# Shaping an antibody against a YceI family protein

The target is a YceI family protein from Flavobacteriales: MKNSTLNKVLSSLALHVLFLAPICAQSLSVDAAKSNIRWEAGKVIGDPHYGSLQLAKGEITLEDNKIASGDFAIDMTTITNEDIGGEYGDKLVGHLNSDDFFSVAKFPQARLVLLSSTSFKKGKATVQAELTIKGHSESIEFVVEKKGNAFDATLNVDRSKFDVRYGSPSFFNDLGDGAIKDVFALAVHLEIQ

The starting Fv (chains H: and L:, each numbered sequentially; unprefixed residues are the target's): VH: EVQLVESGGGLVQPGGSLRLSCAASGFTFSDSYMHWVRQAPGKGLEWIGEINPEKGKTNVHEKFKDRFTISVDKAKNSAYLQMNSLRAEDTAVYYCTRTDSTDPYYSGFDVWGQGTLVTVSS VL: DIQLTQSPSSLSASVGDRVTITCRASESVDMLAFYSLQWYQQKPGKAPKLLIYAADKLQSGVPSRFSGSGSGTDFTLTISSLQPEDFATYYCQQMLGQPTFGQGTKLEIK

Here is the predicted structure of the unmutated complex.
Amino acid sequence: MKNSTLNKVLSSLALHVLFLAPICAQSLSVDAAKSNIRWEAGKVIGDPHYGSLQLAKGEITLEDNKIASGDFAIDMTTITNEDIGGEYGDKLVGHLNSDDFFSVAKFPQARLVLLSSTSFKKGKATVQAELTIKGHSESIEFVVEKKGNAFDATLNVDRSKFDVRYGSPSFFNDLGDGAIKDVFALAVHLEIQ
Amino acid sequence: EVQLVESGGGLVQPGGSLRLSCAASGFTFSDSYMHWVRQAPGKGLEWIGEINPEKGKTNVHEKFKDRFTISVDKAKNSAYLQMNSLRAEDTAVYYCTRTDSTDPYYSGFDVWGQGTLVTVSS
Amino acid sequence: DIQLTQSPSSLSASVGDRVTITCRASESVDMLAFYSLQWYQQKPGKAPKLLIYAADKLQSGVPSRFSGSGSGTDFTLTISSLQPEDFATYYCQQMLGQPTFGQGTKLEIK
Repeated sequence: MKNSTLNKVLSSLALHVLFLAPICAQSLSVDAAKSNIRWEAGKVIGDPHYGSLQLAKGEITLEDNKIASGDFAIDMTTITNEDIGGEYGDKLVGHLNSDDFFSVAKFPQARLVLLSSTSFKKGKATVQAELTIKGHSESIEFVVEKKGNAFDATLNVDRSKFDVRYGSPSFFNDLGDGAIKDVFALAVHLEIQ
Repeated sequence: EVQLVESGGGLVQPGGSLRLSCAASGFTFSDSYMHWVRQAPGKGLEWIGEINPEKGKTNVHEKFKDRFTISVDKAKNSAYLQMNSLRAEDTAVYYCTRTDSTDPYYSGFDVWGQGTLVTVSS
Repeated sequence: DIQLTQSPSSLSASVGDRVTITCRASESVDMLAFYSLQWYQQKPGKAPKLLIYAADKLQSGVPSRFSGSGSGTDFTLTISSLQPEDFATYYCQQMLGQPTFGQGTKLEIK
């Protein structure tokens, strides 16, 4: 009786080690159709305007009660306006698509890469990420809330760091009441498949 | 030359119907929203509604929605205002006008027709 | 609907005078990059003529003595030196949602 039992034990141990390593990291695909992004922006003085964007795709990896990584493509060609509507809502969307803002014809995707997070406590974690808009990449930090099969976050994005200059007090002086806030908000709702 | 010409105005009895026409020339018709605006004698301007000739979608003010219909004939570069169940208070000069839908910065009524008078009287 | 209130309803002035007409909106006419506020001139028996769009932009072919200003809910048309052809009725107009016009301001010769 030589090594047959030992070979089975070593094979079982190697399988358990390999099995434990993959089980500790879970990759989850986002259901883009059930997910949404709401944008909100406005002048420094006045009520904000809002609309939506769509995710093209997304993936999030969880490990040890943390977000280990994530990769999201945002379809910039899907910008809508939902408060103005009509002819002028269409003009606002056209302006946001133009080279004055996001140059959507040249840069049809924005990308969000999640790098790490704190542990989830009471369903919340602080995330470190890299956001790419208009070919410019910047580090950002935000809180994510996990609720069952969904994740919610609000990203406060400084457009001036992405060379989005129109009406920006970071690029132009003496704008007066015409100044548009550099910080705009993205309210993100993600559903997992 | 950029031009809008209204026609079809006249005298009509209360409860009657009338169709106004607006012929466009000198610009690309599908690059505009077409609008109807009226002005009662001695009164201000009142917007009636709009149509996008390319998409065919209309937007008519709630005041007129049950009686007035806007349409286009792209082959004739023409917009139409169908007015039904006319009342004395519908007596006005009716203008067609446009906006340039391709200009993200420009959105005034930059071209107007001469107007056509509609009189609703017994 | 956004209501527009013009002030004054009428005024008398002389050739060469500086004239201001105001327009107040019941809500902001802001569309992020622009204000949707236009000014028109109308002479008796004629169609309106666009003077100013987007609050402060001069329409092509309009004399530079006409100017627009304002933001939010409060807007002004200024004629810096009245000419004989400027005696007319003036209307403000917004297009944020369904278009509406102010009630008009009649400018008469003194």

All structures here, and all verdicts on binding, are computed rather than measured.

## CDR-H3 and the light-chain loops

Step 1. H:Pro104 and H:Tyr105 make no steady target contact, and L:Leu96 rests on Ile84. Is H:P104E + H:Y105K + L:L96I a good or bad idea for binding?

Result: Good idea. Predicted affinity rises sharply, making this the current lead. H:Glu104 grazes His95 and Ser98, while H:Lys105 finds no steady partner. L:Ile96 stays on Ile84, and L:Gly97 gains a backbone-to-backbone hydrogen bond there. CDR-L3 may sit better, but no single substitution can be credited.

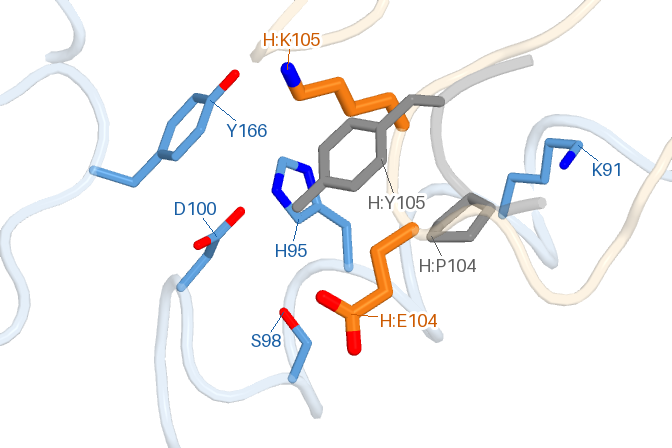
H:P104E + H:Y105K near Lys91, His95 and Ser98, with old side chains gray, new ones orange and target residues blue. The close-ups each come from a single predicted structure, whose polar contacts are dashed; the discussion ignores those that don't recur across predictions.

Step 2. H:Glu104 skims His95 and Ser98, L:Leu32 packs against Gly42, Leu92 and Ile180, and L:Met95 lies on Tyr88. Does H:E104P + L:L32F + L:M95R leave binding unchanged?

Result: No, predicted binding falls steeply, and no reliable pose emerges. Phenylalanine may crowd the leucine's site, and arginine brings charge to a nonpolar contact.

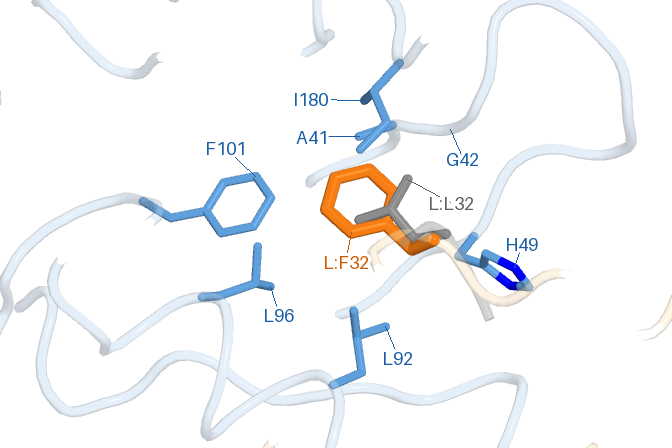
L:L32F beside Gly42, Leu92 and Ile180.

Step 3. H:Asp100 and H:Ser107 make backbone hydrogen bonds to Lys91 and Tyr88 respectively. H:Glu104 brushes His95, and H:Gly108 brushes Tyr88. How would you rate H:D100Y + H:E104N + H:S107E + H:G108E?

Result: Most likely very harmful. The model cannot place the antibody reliably. The added glutamates might repel Glu87 or distort CDR-H3.

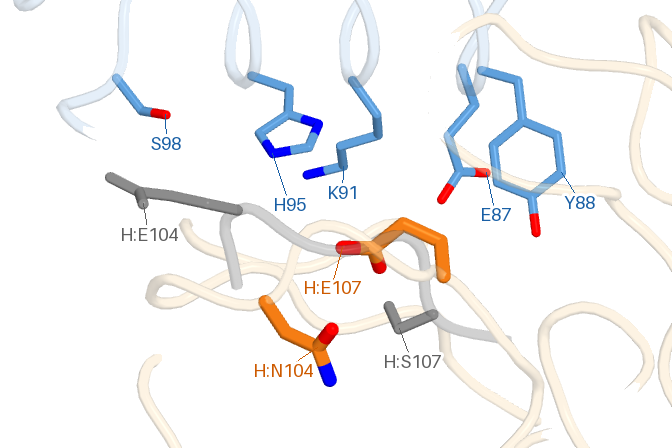
H:S107E + H:E104N near Glu87, Tyr88 and His95.

Step 4. H:Glu104 makes only glancing contact with His95 and Ser98. Is H:E104P alone a good or bad idea?

Result: Neither, really. Predicted binding holds steady, and the current lead stays. H:Pro104 packs against His95, neighboring contacts rearrange, and H:Gly108 takes over the bond to Tyr88. Glutamate seems dispensable here, which points to the other substitutions in steps 1 and 2.

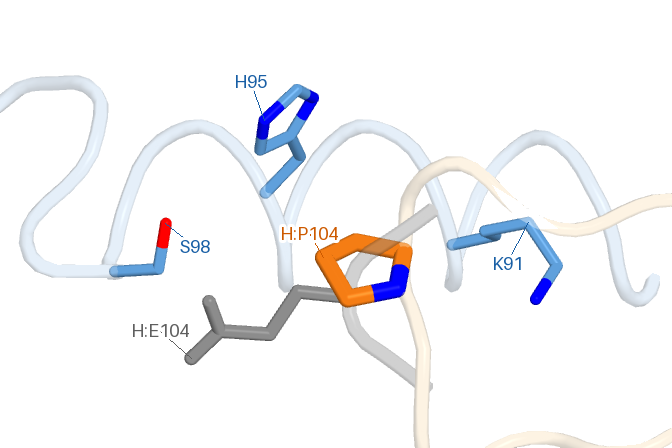
H:E104P beside Lys91, His95 and Ser98.

Step 5. L:Leu32 contacts Gly42, Leu92 and Ile180 and bonds to Lys43 through its backbone. L:Phe34 grazes Lys43, and L:Gly97 bonds to Ile84. Does L:L32M + L:F34P + L:G97T leave binding unchanged?

Result: No, computed binding drops heavily. L:Met32 keeps Leu92 and Ile180 but bonds to His95, L:Pro34 skims Tyr166, and L:Thr97 loses Ile84. L:Asp30 also loses its Lys43 salt bridge and a hydrogen bond to His49. Proline's rigid backbone may reshape CDR-L1.

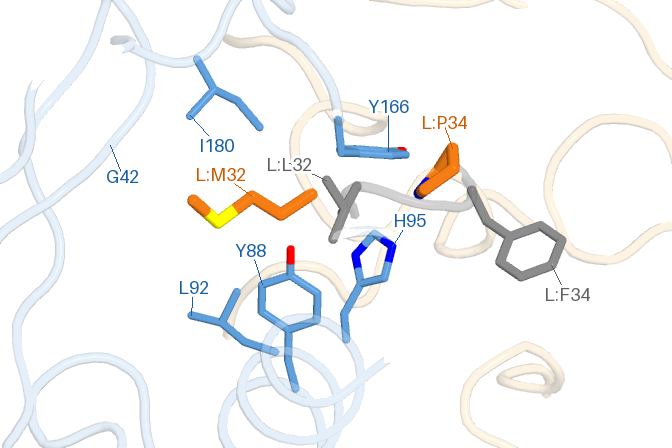
L:L32M + L:F34P near Leu92, His95 and Tyr166, with the old binder laid onto the new pose.

## Around Ile84, Glu87 and Tyr88

Step 6. H:Tyr33 rests on Glu87 and hydrogen-bonds to Asp90, which also pairs with H:Lys57. H:Gly108 brushes Tyr88, and L:Gly97 bonds to Ile84. How would you rate H:Y33Q + H:K57N + H:G108F + L:G97H?

Result: Beneficial, the prediction says, and this becomes the current lead. H:Gln33 stays on Glu87, H:Asn57 grazes it, and H:Phe108 has no steady contact. L:His97 both packs against Ile84 and bonds to its backbone. H:Glu50 leaves the like-charged Glu87 and hydrogen-bonds to Tyr88. Extra packing and less repulsion plausibly outweigh the lost Asp90 contacts.

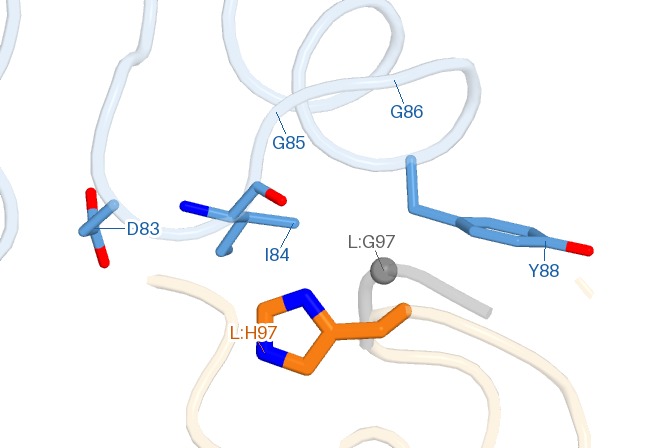
L:G97H beside Asp83, Ile84 and Tyr88.

Step 7. H:Glu50 and H:Ser107 touch Tyr88, H:Asp100 bonds to Lys91, and L:Asp30 engages Lys43 and His49. Is H:E50K + H:D100N + H:S107V + L:D30Q a good or bad idea?

Result: Bad idea. Predicted affinity plunges, with no dependable pose. Removing three negative charges may suit a surface bearing Lys43 and Lys91 poorly, and glutamine cannot keep the salt bridge.

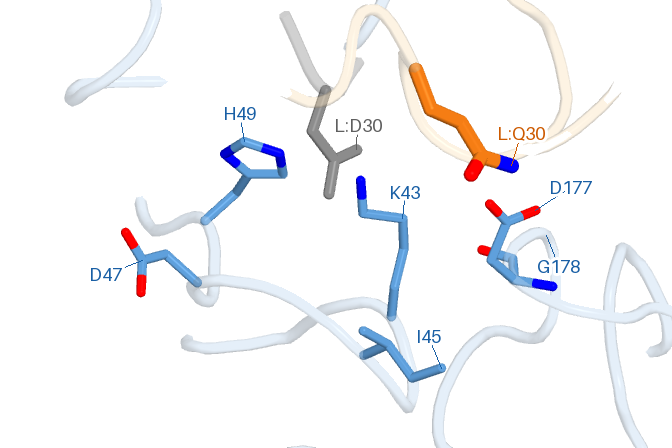
L:D30Q near Lys43, Asp47 and His49.

Step 8. L:Val29 has no steady contact, L:Met31 packs against Ile84 and Leu92, L:Met95 against Tyr88, and L:His97 against Ile84. Does L:V29I + L:M31G + L:M95R + L:H97G leave binding unchanged?

Result: No, modelled binding is far weaker. L:Ile29 and L:Gly97 make no steady contact, and L:Gly31 only skims its neighbors. L:Arg95 forms a salt bridge with Glu87, but H:Glu50 and L:Pro99 lose Tyr88. The new charge pair apparently cannot repay the lost packing.

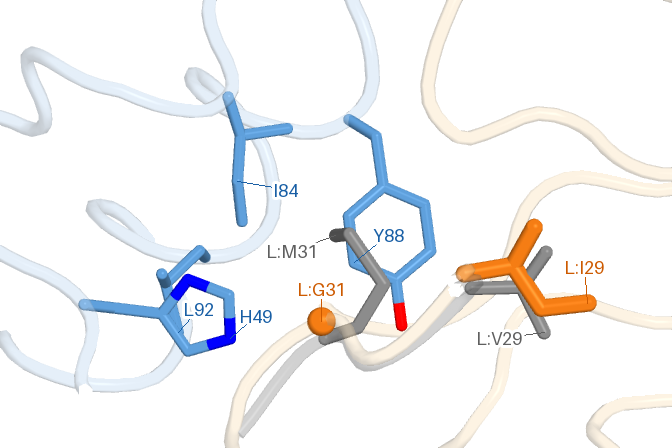
L:M31G + L:V29I near Ile84, Tyr88 and Leu92.

Step 9. L:Met95 lies against Tyr88. How would you rate L:M95F?

Result: Most likely beneficial, and it is carried forward as the current lead. L:Phe95 still packs against Tyr88, although L:Met31 lets go of Ile84. A rigid aromatic ring probably fits the tyrosine better than flexible methionine does.

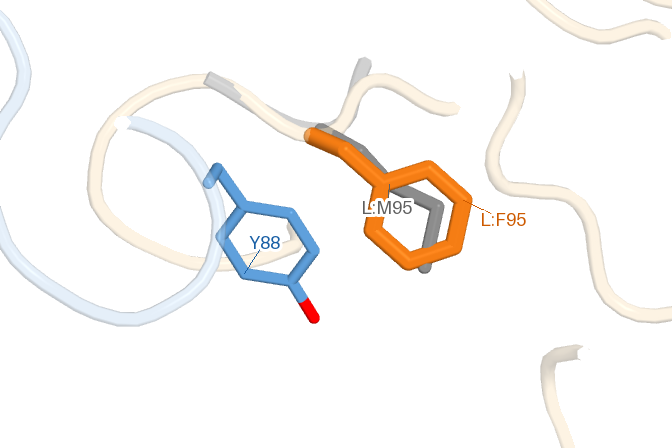
L:M95F beside Tyr88.

Step 10. H:Glu50 and L:Phe95 hold Tyr88, H:Ser107 grazes Tyr88 and Lys91, and L:Asp30 engages Lys43 and His49. Is H:E50I + H:S107Q + L:D30V + L:F95P a good or bad idea?

Result: Bad idea. Expected affinity falls a long way, and the pose is uncertain. The new side chains cannot supply the hydrogen bond, salt bridge and aromatic ring removed, though the blame cannot be divided.

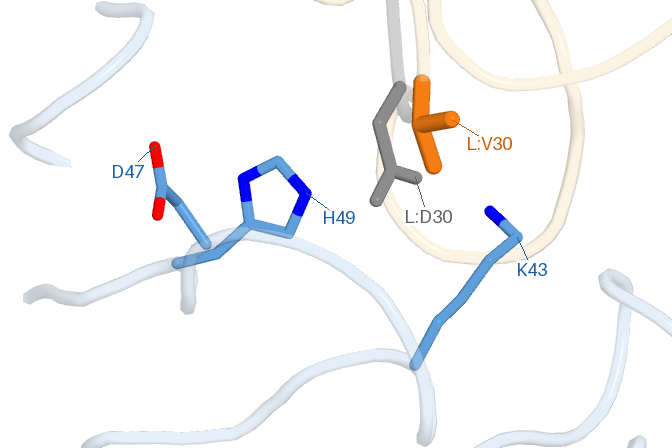
L:D30V near Lys43, Asp47 and His49, with the variant laid onto the earlier design's pose.

## The Lys43 loop and the Lys91 helix

Step 11. H:Asp103 and L:Phe34 make backbone hydrogen bonds to Lys91 and Lys43 respectively. L:Tyr35 packs against Lys43, and L:Phe95 against Tyr88. Does H:D103Y + L:F34L + L:Y35R + L:F95N leave binding unchanged?

Result: No, predicted binding drops sharply, leaving no trustworthy pose. Arginine may repel Lys43, and small, polar asparagine probably covers Tyr88 poorly.

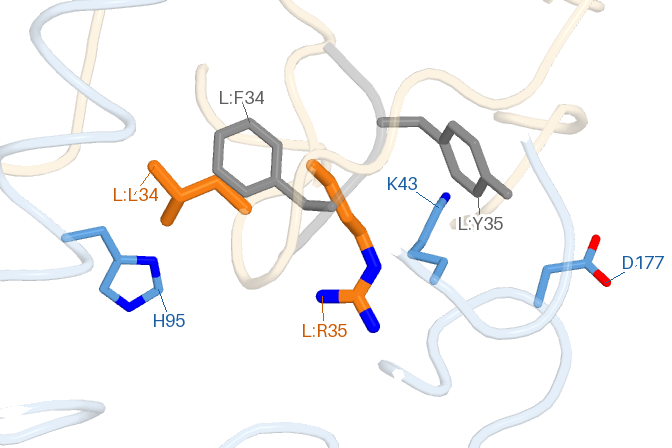
L:F34L + L:Y35R near Lys43, His95 and Asp177.

Step 12. H:Asn52 brushes Glu87, L:Met31 rests on Leu92, and L:Phe95 on Tyr88. How would you rate H:N52W + L:M31V + L:F95V?

Result: Most likely very harmful. H:Trp52 finds no steady partner, and L:Val31 trades Leu92 for Ile84 and Tyr88. L:Val95 and other light-chain residues touch Tyr88, but H:Glu50 and L:Pro99 lose it. The valines may be too short to reproduce the earlier fit.

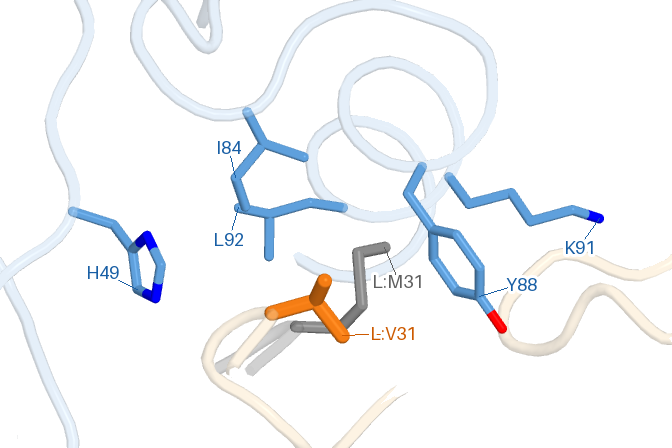
L:M31V near Ile84, Tyr88 and Leu92.

Step 13. H:Tyr106 makes a backbone hydrogen bond to Lys91. Is H:Y106W a good or bad idea?

Result: Bad idea. Computed affinity falls steeply. H:Trp106 keeps the bond and L:Met31 regains Ile84, but H:Glu50 sits near Glu87 again. The larger ring may nudge the loops, though the contacts do not explain so large a loss.

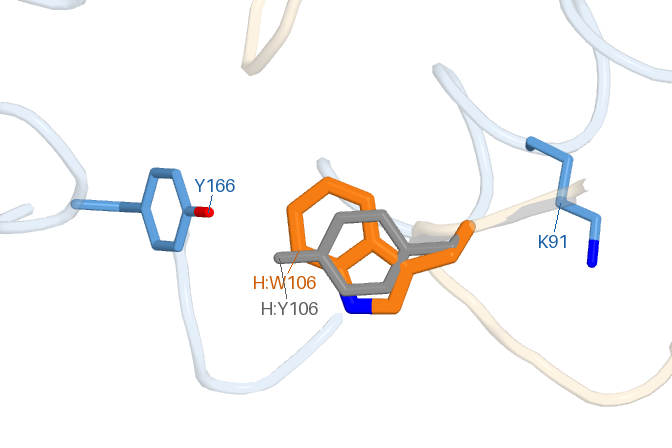
H:Y106W near Lys91 and Tyr166.

Step 14. H:Gln33 rests on Glu87, L:Asp30 engages Lys43 and His49, and L:Leu32 packs against Gly42, His49 and Ile180. Does H:Q33Y + L:D30Y + L:L32I leave binding unchanged?

Result: No, predicted binding is much weaker. The pose shifts: H:Tyr33 bonds to Asp90, L:Tyr30 bonds to Lys43 and Tyr166, and L:Ile32 moves to Leu92, His95, Phe101 and Tyr166. These contacts seem a poor exchange for the Lys43 salt bridge and the hold of H:Glu50 on Tyr88.

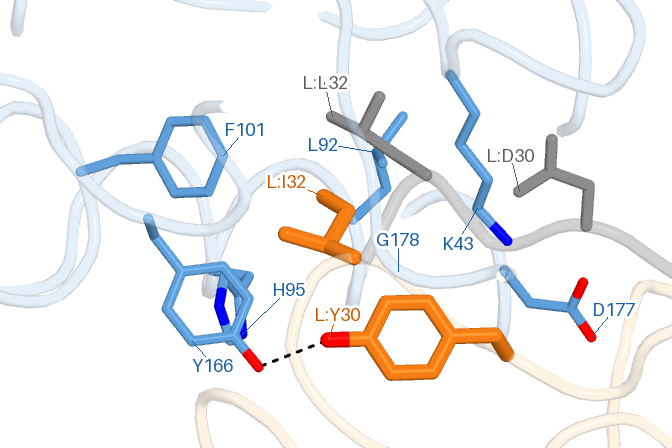
L:L32I + L:D30Y near Lys43, Leu92 and Tyr166.

## The whole interface

The best design comes from step 9 and combines the substitutions of steps 1, 6 and 9. It has a confidently modelled interface and is predicted to bind far better than the start: VH: EVQLVESGGGLVQPGGSLRLSCAASGFTFSDSQMHWVRQAPGKGLEWIGEINPEKGNTNVHEKFKDRFTISVDKAKNSAYLQMNSLRAEDTAVYYCTRTDSTDEKYSFFDVWGQGTLVTVSS VL: DIQLTQSPSSLSASVGDRVTITCRASESVDMLAFYSLQWYQQKPGKAPKLLIYAADKLQSGVPSRFSGSGSGTDFTLTISSLQPEDFATYYCQQFIHQPTFGQGTKLEIK

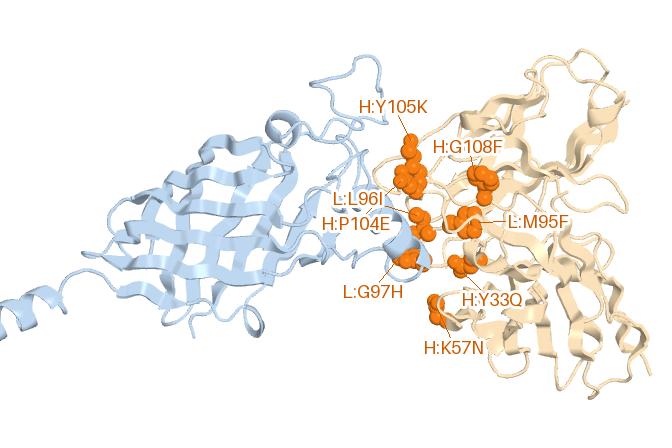
The final complex, with the target pale blue, the binder pale orange and side chains that differ from the start as orange spheres.

Around Tyr88, the predictions favor an aromatic ring at L:95, the only gain traced to a single substitution, supported by L:Pro99 and a hydrogen bond from H:Glu50. Ile84 suits nonpolar packing from L:Ile96 and a hydrogen-bonding ring at L:97.

In CDR-L1 they favor an acid at L:30 for Lys43, a long nonpolar side chain at L:31 for Leu92, leucine at L:32 for Gly42 and Ile180, and the aromatics at L:34 and L:35. This evidence comes from combined substitutions, so it is less certain.

CDR-H3 holds Lys91 through the backbones of H:Asp100, H:Asp103 and H:Tyr106, so its shape probably matters, although H:104 accepts glutamate or proline. In the final model, H:Lys105 and H:Lys55 pair with the target's Asp100 and Asp90 respectively.

The predictions argue against tryptophan at H:106 and, more tentatively, against removing the acid at L:30, shrinking L:31, placing charged or small residues at L:95, or pushing H:Glu50 toward Glu87.